# Substitutions in a nanobody against a RusA family endodeoxyribonuclease

## The starting design

The starting design was a 126-residue nanobody (VHH) placed against a helix of the RusA family crossover junction endodeoxyribonuclease from Clostridioides mangenotii. Every structure and effect on binding here was computed rather than measured.

Target sequence: MLKVEFTIPGECVSKDRPRFDNGHARTTGKTRYFEQSIKYLYGKRHYFEGLIKVSIHIYSKKPKKPSYLRPTKKDIDNMVKAVLDGLNGKAFKDDRYICELHASKHYAEEARTVVVIEDL

Starting nanobody: EVQLLESGGGLVQPGGSLRLSCAASGFPFSVFAMSWVRQAPGKGPEWVSGIFFDGRETYYADSVQGRFTISRDNSKNTLYLQMNSLRAEDTAVYYCARPPLFVASDDLFRGNYDSRGQGTLVTVSS

Predicted starting complex, target first:
């Protein structure tokens, strides 16, 4: 019954359209760097070997004149995918073992993403 | 401790070429994007070029596009800048710089750096 919580600083990246290189689809450099940075940040934290629940809470800086109470510029599924791809193979073997996924996006004074991973 | 040591600067004639190196230690070099920044006498710092952690994407300031080539060898923890067709206005101290992780803006290579070296002087003069 382990639970890991950690915070990714800065604005969350949304998964970009793949780029083709030599006939193969490739993740863009911005997305690859975000994912690599997550792996480095995770570091020596627990590696989950069983079924897990993942919660991802995304905080973006409030624009001067927001149209809504919460952010709408980026699709939350693409943001979640960028975070999970960064954790894949580092925090857990494969995202197929995520049986519960909770995600939210909010405005806050400081941009960050809070990630919680726990055993089921 | 992070250490970045630039070398390869010197005096060169206009139209000439020079290759700069930056030896990195004290951090996992292959995790970080890297930049070259220059500072001409009496001027503020100017971003020159940037490269992603895996070397697959490179970026250049308009003033050097087509003349300079950034590269890296992660097995040797070394960053390079090949400078061709040098001009008098390229005269500056050149710094190897490490951008911070998790910069979410287009300013990854042009923003604040969490580390830079002592620099190497390039003088382009006849």
């Amino acid at each position: 019954m382990l639970k890991v919580e950690f915070t990714i600083p800065g604005e969350c990246v949304s998964k970009d359209r793949p780029r083709f290189d030599n006939g193969h689809a490739r993740t863009t450099g911005k997305t690859r760097y975000f994912e690599q940075s997550i792996k480095y940040l995770y570091g020596k934290r627990h590696y989950f070997e069983g079924l897990i629940k993942v919660s991802i809470h995304i905080y973006s800086k409030k624009p001067k004149k927001p149209s809504y109470l919460r952010p709408t510029k980026k699709d939350i599924d693409n943001m979640v995918k960028a975070v999970l791809d960064g954790l894949n193979g580092k925090a857990f073997k494969d995202d197929r073992y995520i049986c519960e996924l909770h995600a939210s996006k909010h405005y806050a004074e400081e941009a960050r993403t809070v990630v919680v991973i726990e055993d089921l | 401790e992070v250490q970045l040591l630039e070398s390869g600067g010197g005096l060169v004639q206009p139209g000439g070429s020079l290759r700069l190196s930056c030896a990195a230690s004290g951090f996992p070099f292959s995790v970080f994007a890297m930049s070259w920044v220059r500072q001409a006498p009496g001027k503020g710092p100017e971003w020159v070029s940037g490269i992603f952690f895996d070397g697959r994407e490179t970026y250049y300031a308009d003033s050097v596009q087509g003349r300079f080539t950034i590269s890296r060898d992660n097995s040797k923890n070394t960053l390079y800048l090949q400078m061709n067709s040098l001009r008098a206005e390229d005269t500056a101290v050149y710094y190897c710089a490490r951008p911070p992780l998790f910069v979410a803006s287009d300013d990854l290579f042009r923003g604040n750096y969490d580390s830079r070296g002592q620099g190497t002087l390039v003088t382009v003069s006849s």

Numbering is sequential along each chain, not an antibody scheme. Residues belong to the binder unless marked as the target's.

In CDR1, P28 and V31 rested on target Y40, and A33 on target Y33. CDR2 laid F52 and F53 along the same helix, while D54 formed a salt bridge with target R32. In CDR3, L101 and L108 also met target Y33, and F102 sat in a largely hydrophobic patch of target I8, P9, F34, S37, I38 and L41.

Each step modified the best design so far, called the parent sequence.

## Step 1: E57D and R110P

E57D in CDR2 and R110P in CDR3 were together predicted to strengthen binding, and both entered the parent sequence. The shorter D57 kept the hydrogen bond to the backbone of target G29 and added a salt bridge with target R32. Position 110 had no stable contact before or after. Elsewhere, V103 gained a backbone hydrogen bond with target E11, and D106 engaged target K30 and K73. Neither substitution could be credited alone.

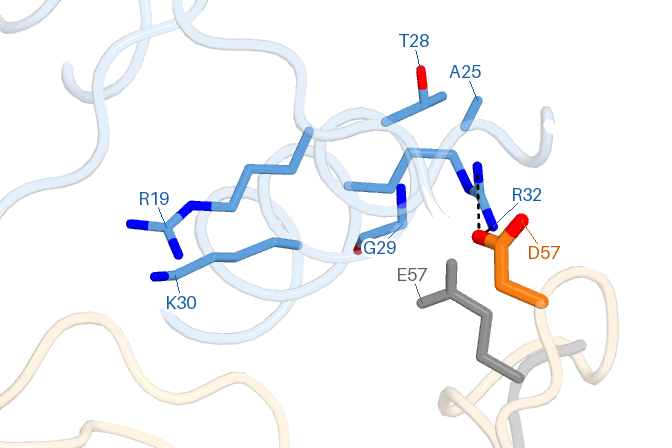
E57D near target G29 and R32, with the old side chain gray, the new one orange and target residues blue. These views use one predicted model apiece and draw its polar contacts as dashes; some don't hold up in repeat predictions, and the text doesn't count them.

## Step 2: D54Y and D106W

With D54Y in CDR2 and D106W in CDR3, the nanobody was expected to be a far weaker binder, and both were dropped. D54 had paired with target R32, and D106 with target K73 and K74. The variant could not be placed reliably, so the cost of trading those salt bridges for bulky neutral rings remained an inference.

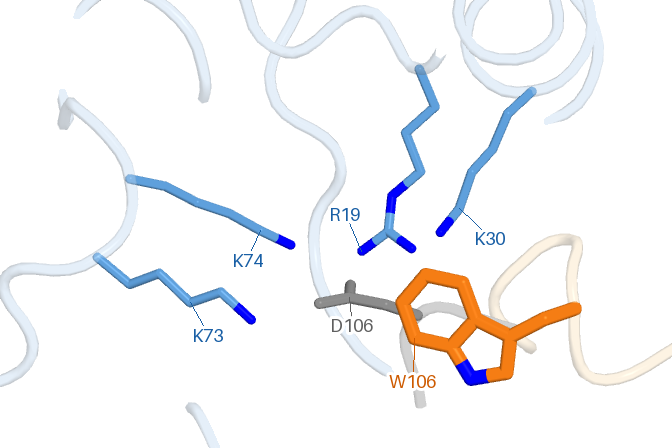
D106W, overlaid on the earlier pose, near target K30, K73 and K74.

## Step 3: D57E and L101I

The calculation strongly disfavored D57E combined with L101I, so the parent sequence stood. D57 had held target G29 and R32, while L101 lay against target Y33, S37 and Y40. No dependable pose emerged. Both substitutions preserved chemical class, suggesting that length or branching mattered at one or both sites.

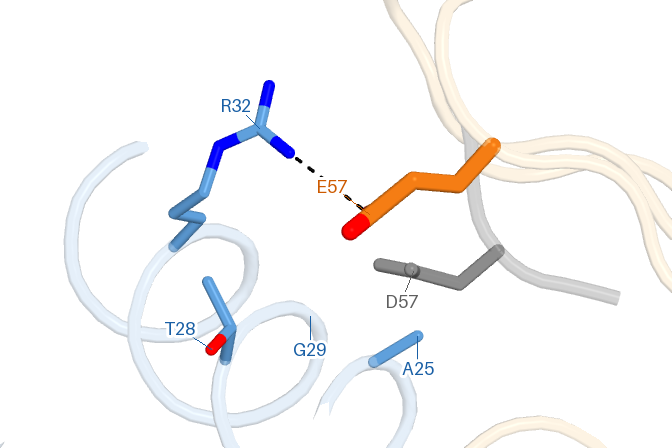
D57E beside target T28, G29 and R32.

## Step 4: P99Q

P99Q in CDR3 was predicted to boost binding and was carried forward. Proline had only grazed target Y33, whereas glutamine hydrogen-bonded to it through the binder's backbone. Removing the proline ring may have let the loop settle more favorably.

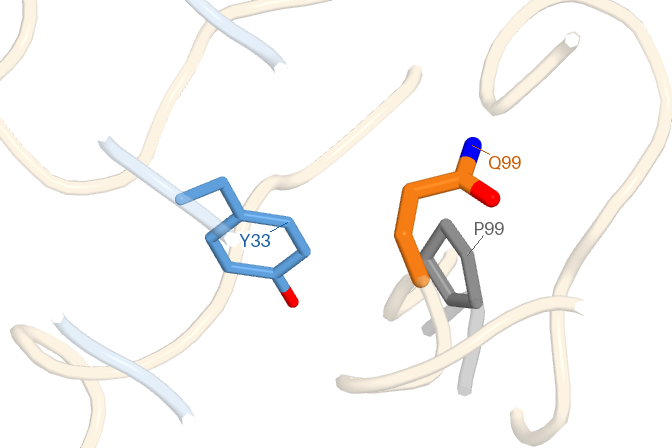
P99Q beside target Y33.

## Step 5: Y59W

Y59W in CDR2 left predicted binding about the same and was not adopted. Tyrosine had leaned on target R26 and hydrogen-bonded to the backbone of target A25 and R26; tryptophan made no lasting contact. The pose shifted, with F52 moving from target G29 and K30 onto target R32, which F53 released. New contacts from F102 to target S37 and V103 to target Y33 may have offset the losses.

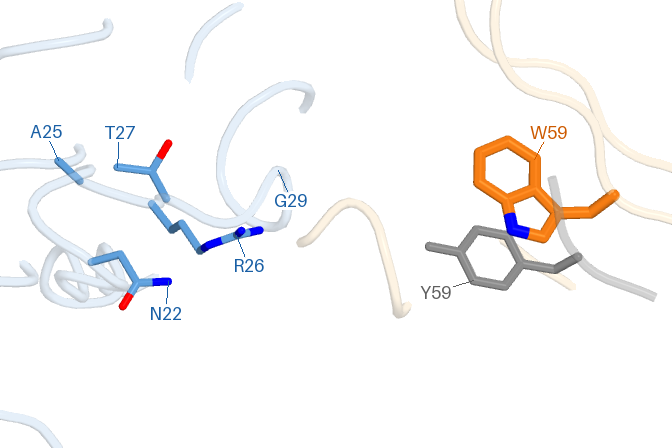
Y59W near target A25 and R26.

## Step 6: F102L

The F102L variant was predicted to bind worse and was set aside. Phenylalanine had filled the hydrophobic patch, but leucine only brushed target Y33, F34 and S37, and L101 lost its backbone hydrogen bond to target S37. Hydrophobicity apparently fell short without the ring's size and shape.

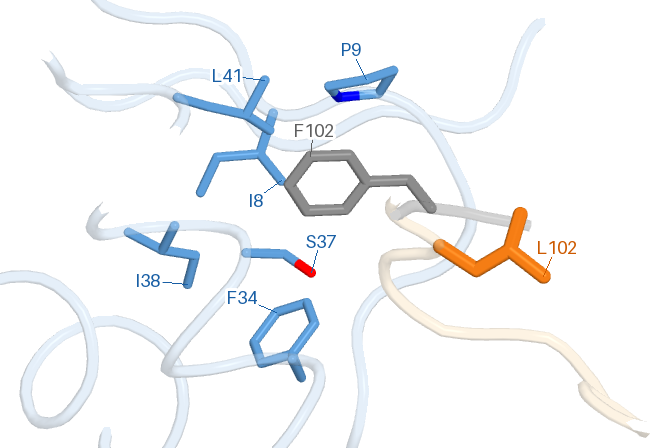
F102L among target I8, P9, F34, I38 and L41.

## Step 7: F102R

F102R was predicted to weaken binding greatly, and phenylalanine stayed. Arginine lay against target K30 and Y33 instead of the hydrophobic patch, and the bond from L101 to target S37 again disappeared. A charged group was probably ill suited to that nonpolar surface.

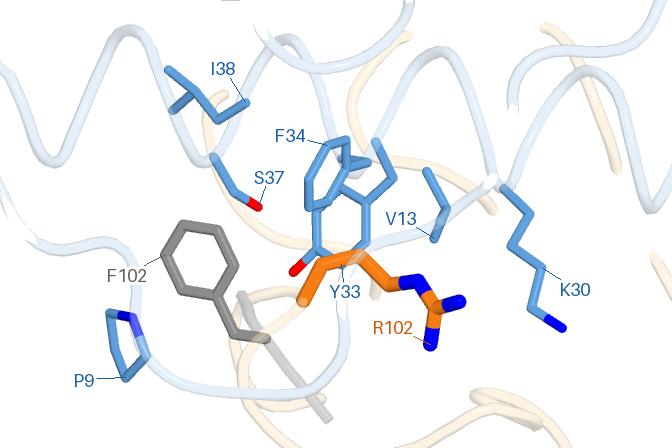
R102 from the F102R substitution, with target K30, Y33 and F34.

## Step 8: P110D

Predicted binding was essentially unchanged by P110D, so the parent sequence kept proline. Neither residue held a contact with the target, consistent with a tolerant CDR3 position outside the interface.

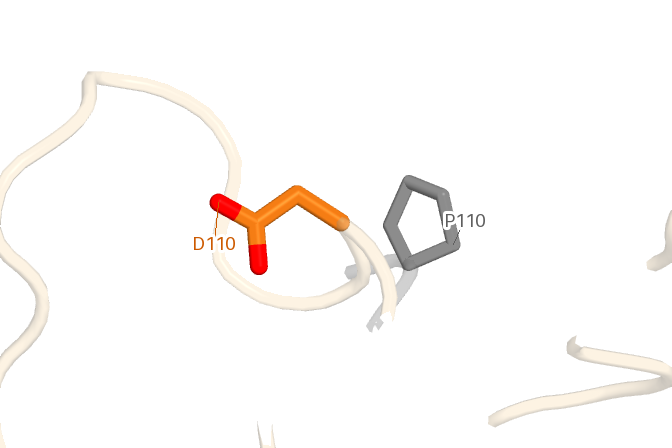
P110D, with the old binder overlaid on the new pose and no target residue near enough to draw.

## Step 9: F52D

F52D in CDR2 was disfavored by the calculation and discarded. Aspartate gained a salt bridge with target R32 but gave up the ring's packing against target G29, K30 and Y33. Another acid for an arginine already paired with D54 and D57 seemed a poor exchange for that surface.

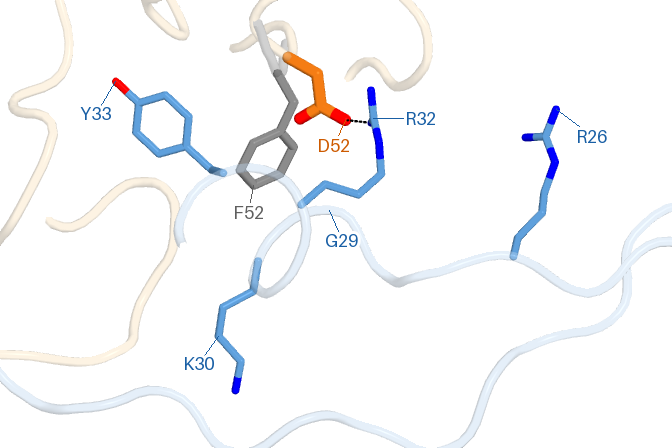
F52D near target G29, K30, R32 and Y33.

## Step 10: A104Y

A104Y in CDR3 was predicted to diminish binding sharply and was not kept. Alanine had lightly touched target E11 and K61. Tyrosine merely skimmed target E11 and K30, while D106 lost its backbone hydrogen bond to target K30. The added bulk may have disturbed the loop, though these small contact changes did not fully explain so large an effect.

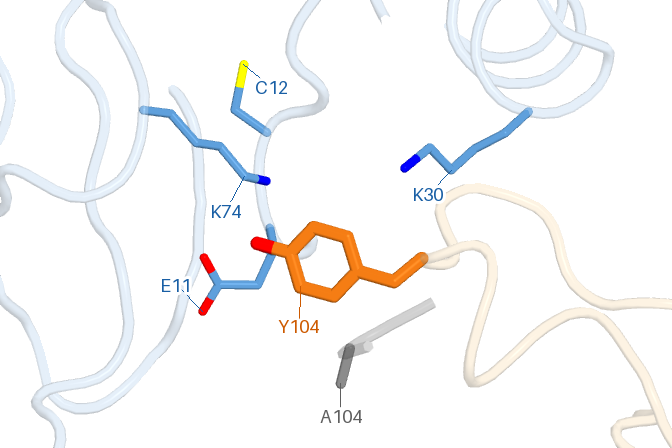
A104Y near target E11 and K30, with the old binder overlaid on the new pose.

## Step 11: Y59V

The nanobody carrying Y59V was predicted to bind better and became the parent sequence. Valine surrendered tyrosine's contacts with target A25 and R26 and formed no persistent replacements, so the contacts did not explain the gain. Together with Y59W, this suggested that those interactions were dispensable.

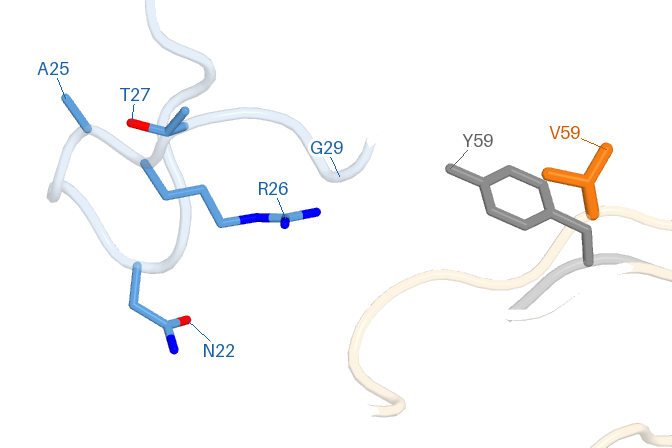
Y59V near target A25, R26 and T27.

## Step 12: D57Q and F102H

Pairing D57Q with F102H was expected to give a much weaker binder, and neither was retained. Q57 kept the hydrogen bond to target G29 but lost the salt bridge with target R32. H102 touched target P9 and bonded to its backbone, leaving the rest of the patch. V103 also lost its bond to target E11, and D106 its links to target K30 and K73. Lost charge, reduced hydrophobic contact or both could have been responsible.

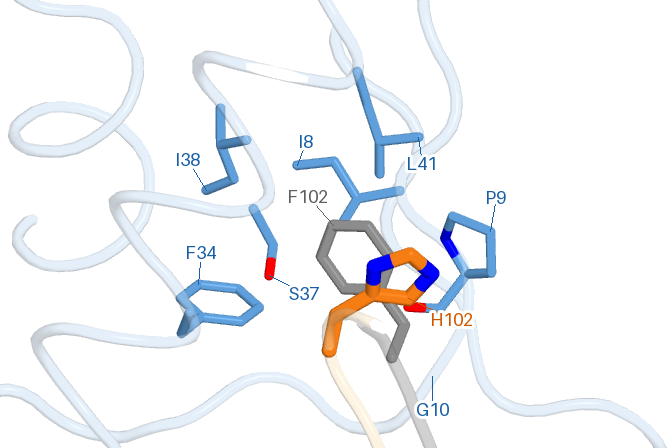
F102H among target I8, P9, F34 and I38.

## Step 13: L108D

L108D in CDR3 was predicted to weaken binding, so leucine remained. It had rested on target Y33, whereas aspartate found no steady partner, and D106 lost its bonds to target K30 and K73. Leucine's nonpolar contact probably helped position this stretch of the loop.

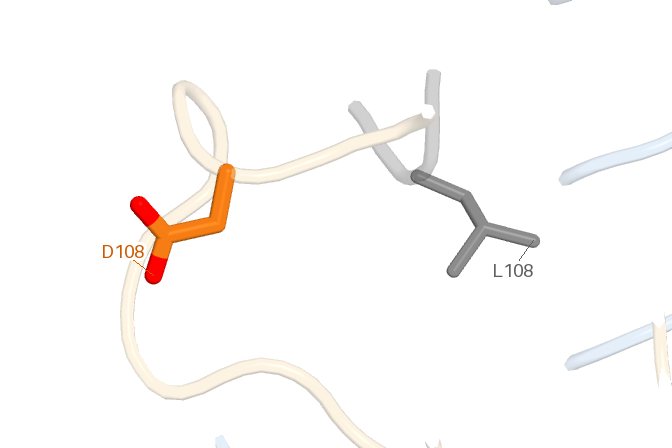
L108D, with the old binder overlaid on the new pose and no target residue within drawing range.

## Step 14: D57R

D57R was heavily disfavored by the calculation and was dropped. Aspartate's contacts with target G29 and R32 vanished, arginine ended up near target R26, and R56 no longer lay against target R32. Charge reversal likely turned attraction into repulsion on this basic surface.

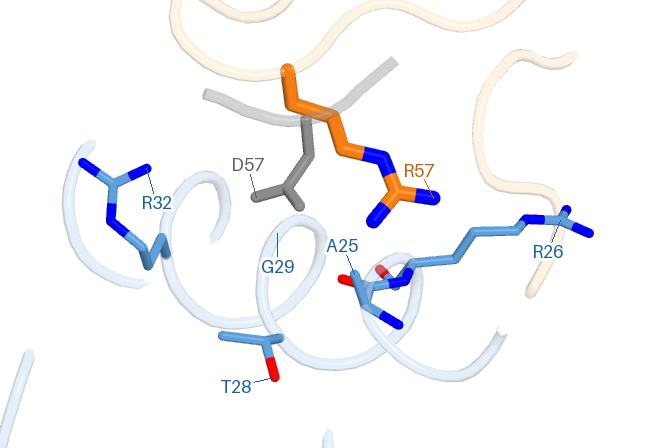
D57R near target R26, G29 and R32.

## Step 15: V31Y and F52L

With V31Y in CDR1 and F52L in CDR2, the design was predicted to bind far worse, leaving the parent sequence in place. Y31 lay against target Q36 and Y40 but lacked valine's backbone hydrogen bond to target Q36. L52 still reached target G29 and Y33 but not target K30, and D57 stopped packing against target G29. Either size change might have loosened the fit along the helix.

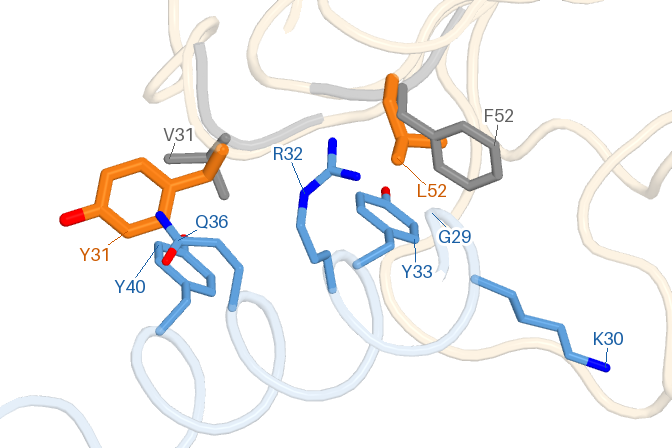
F52L and V31Y along target G29, K30, Y33, Q36 and Y40.

## Step 16: L101R and S105N

L101R and S105N, both in CDR3, were predicted to diminish binding greatly and were not adopted. R101 hydrogen-bonded to target Q36 and S37 and still met target Y40, but lost leucine's contact with target Y33. Position 105 only grazed target E11 in either form, and D106 lost its salt bridge with target K73. The new hydrogen bonds apparently did not compensate, although neither substitution was tested alone.

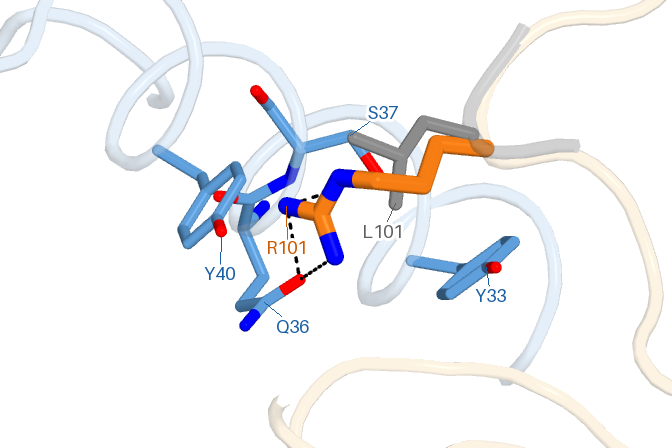
L101R beside target Y33, Q36, S37 and Y40.

## The resulting design

The best design came from step 11 and carried E57D, Y59V, P99Q and R110P. It was expected to be a far stronger binder than the start, and its interface was modelled with confidence.

Final nanobody: EVQLLESGGGLVQPGGSLRLSCAASGFPFSVFAMSWVRQAPGKGPEWVSGIFFDGRDTVYADSVQGRFTISRDNSKNTLYLQMNSLRAEDTAVYYCARQPLFVASDDLFPGNYDSRGQGTLVTVSS

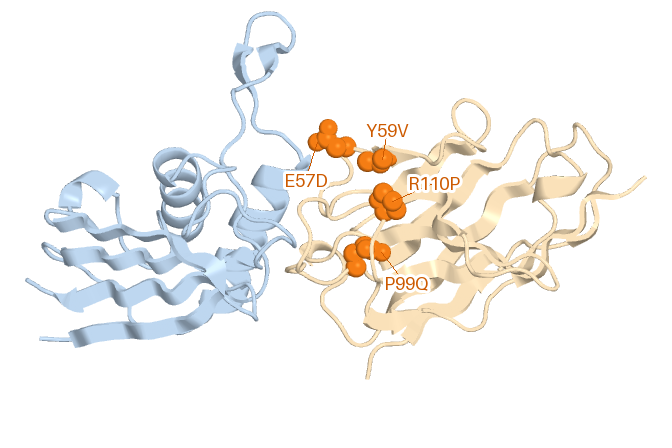
The whole final complex, with the target pale blue, the binder pale orange and side chains that differ from the start as orange spheres.

## What this target wants from a binder

The predictions favored nonpolar cover along the target helix: F52, F53, L101 and L108 around target Y33, P28 and V31 on target Y40, and F102 in the hydrophobic patch. Single substitutions supported phenylalanine at 52 and 102 and leucine at 108.

Around that core, the favored design set acids against the target's basic residues: D54 and D57 with target R32, D106 with target K73 and K74, and D107 with target K30. The calculation also preferred glutamine to proline at 99, valine to aromatics at 59, and alanine to tyrosine at 104, while 110 accepted proline or aspartate.

The predictions argued against positive charge at 57 or 102, a smaller aliphatic residue at 102, bulk at 104, and trading hydrophobic packing for an extra polar contact.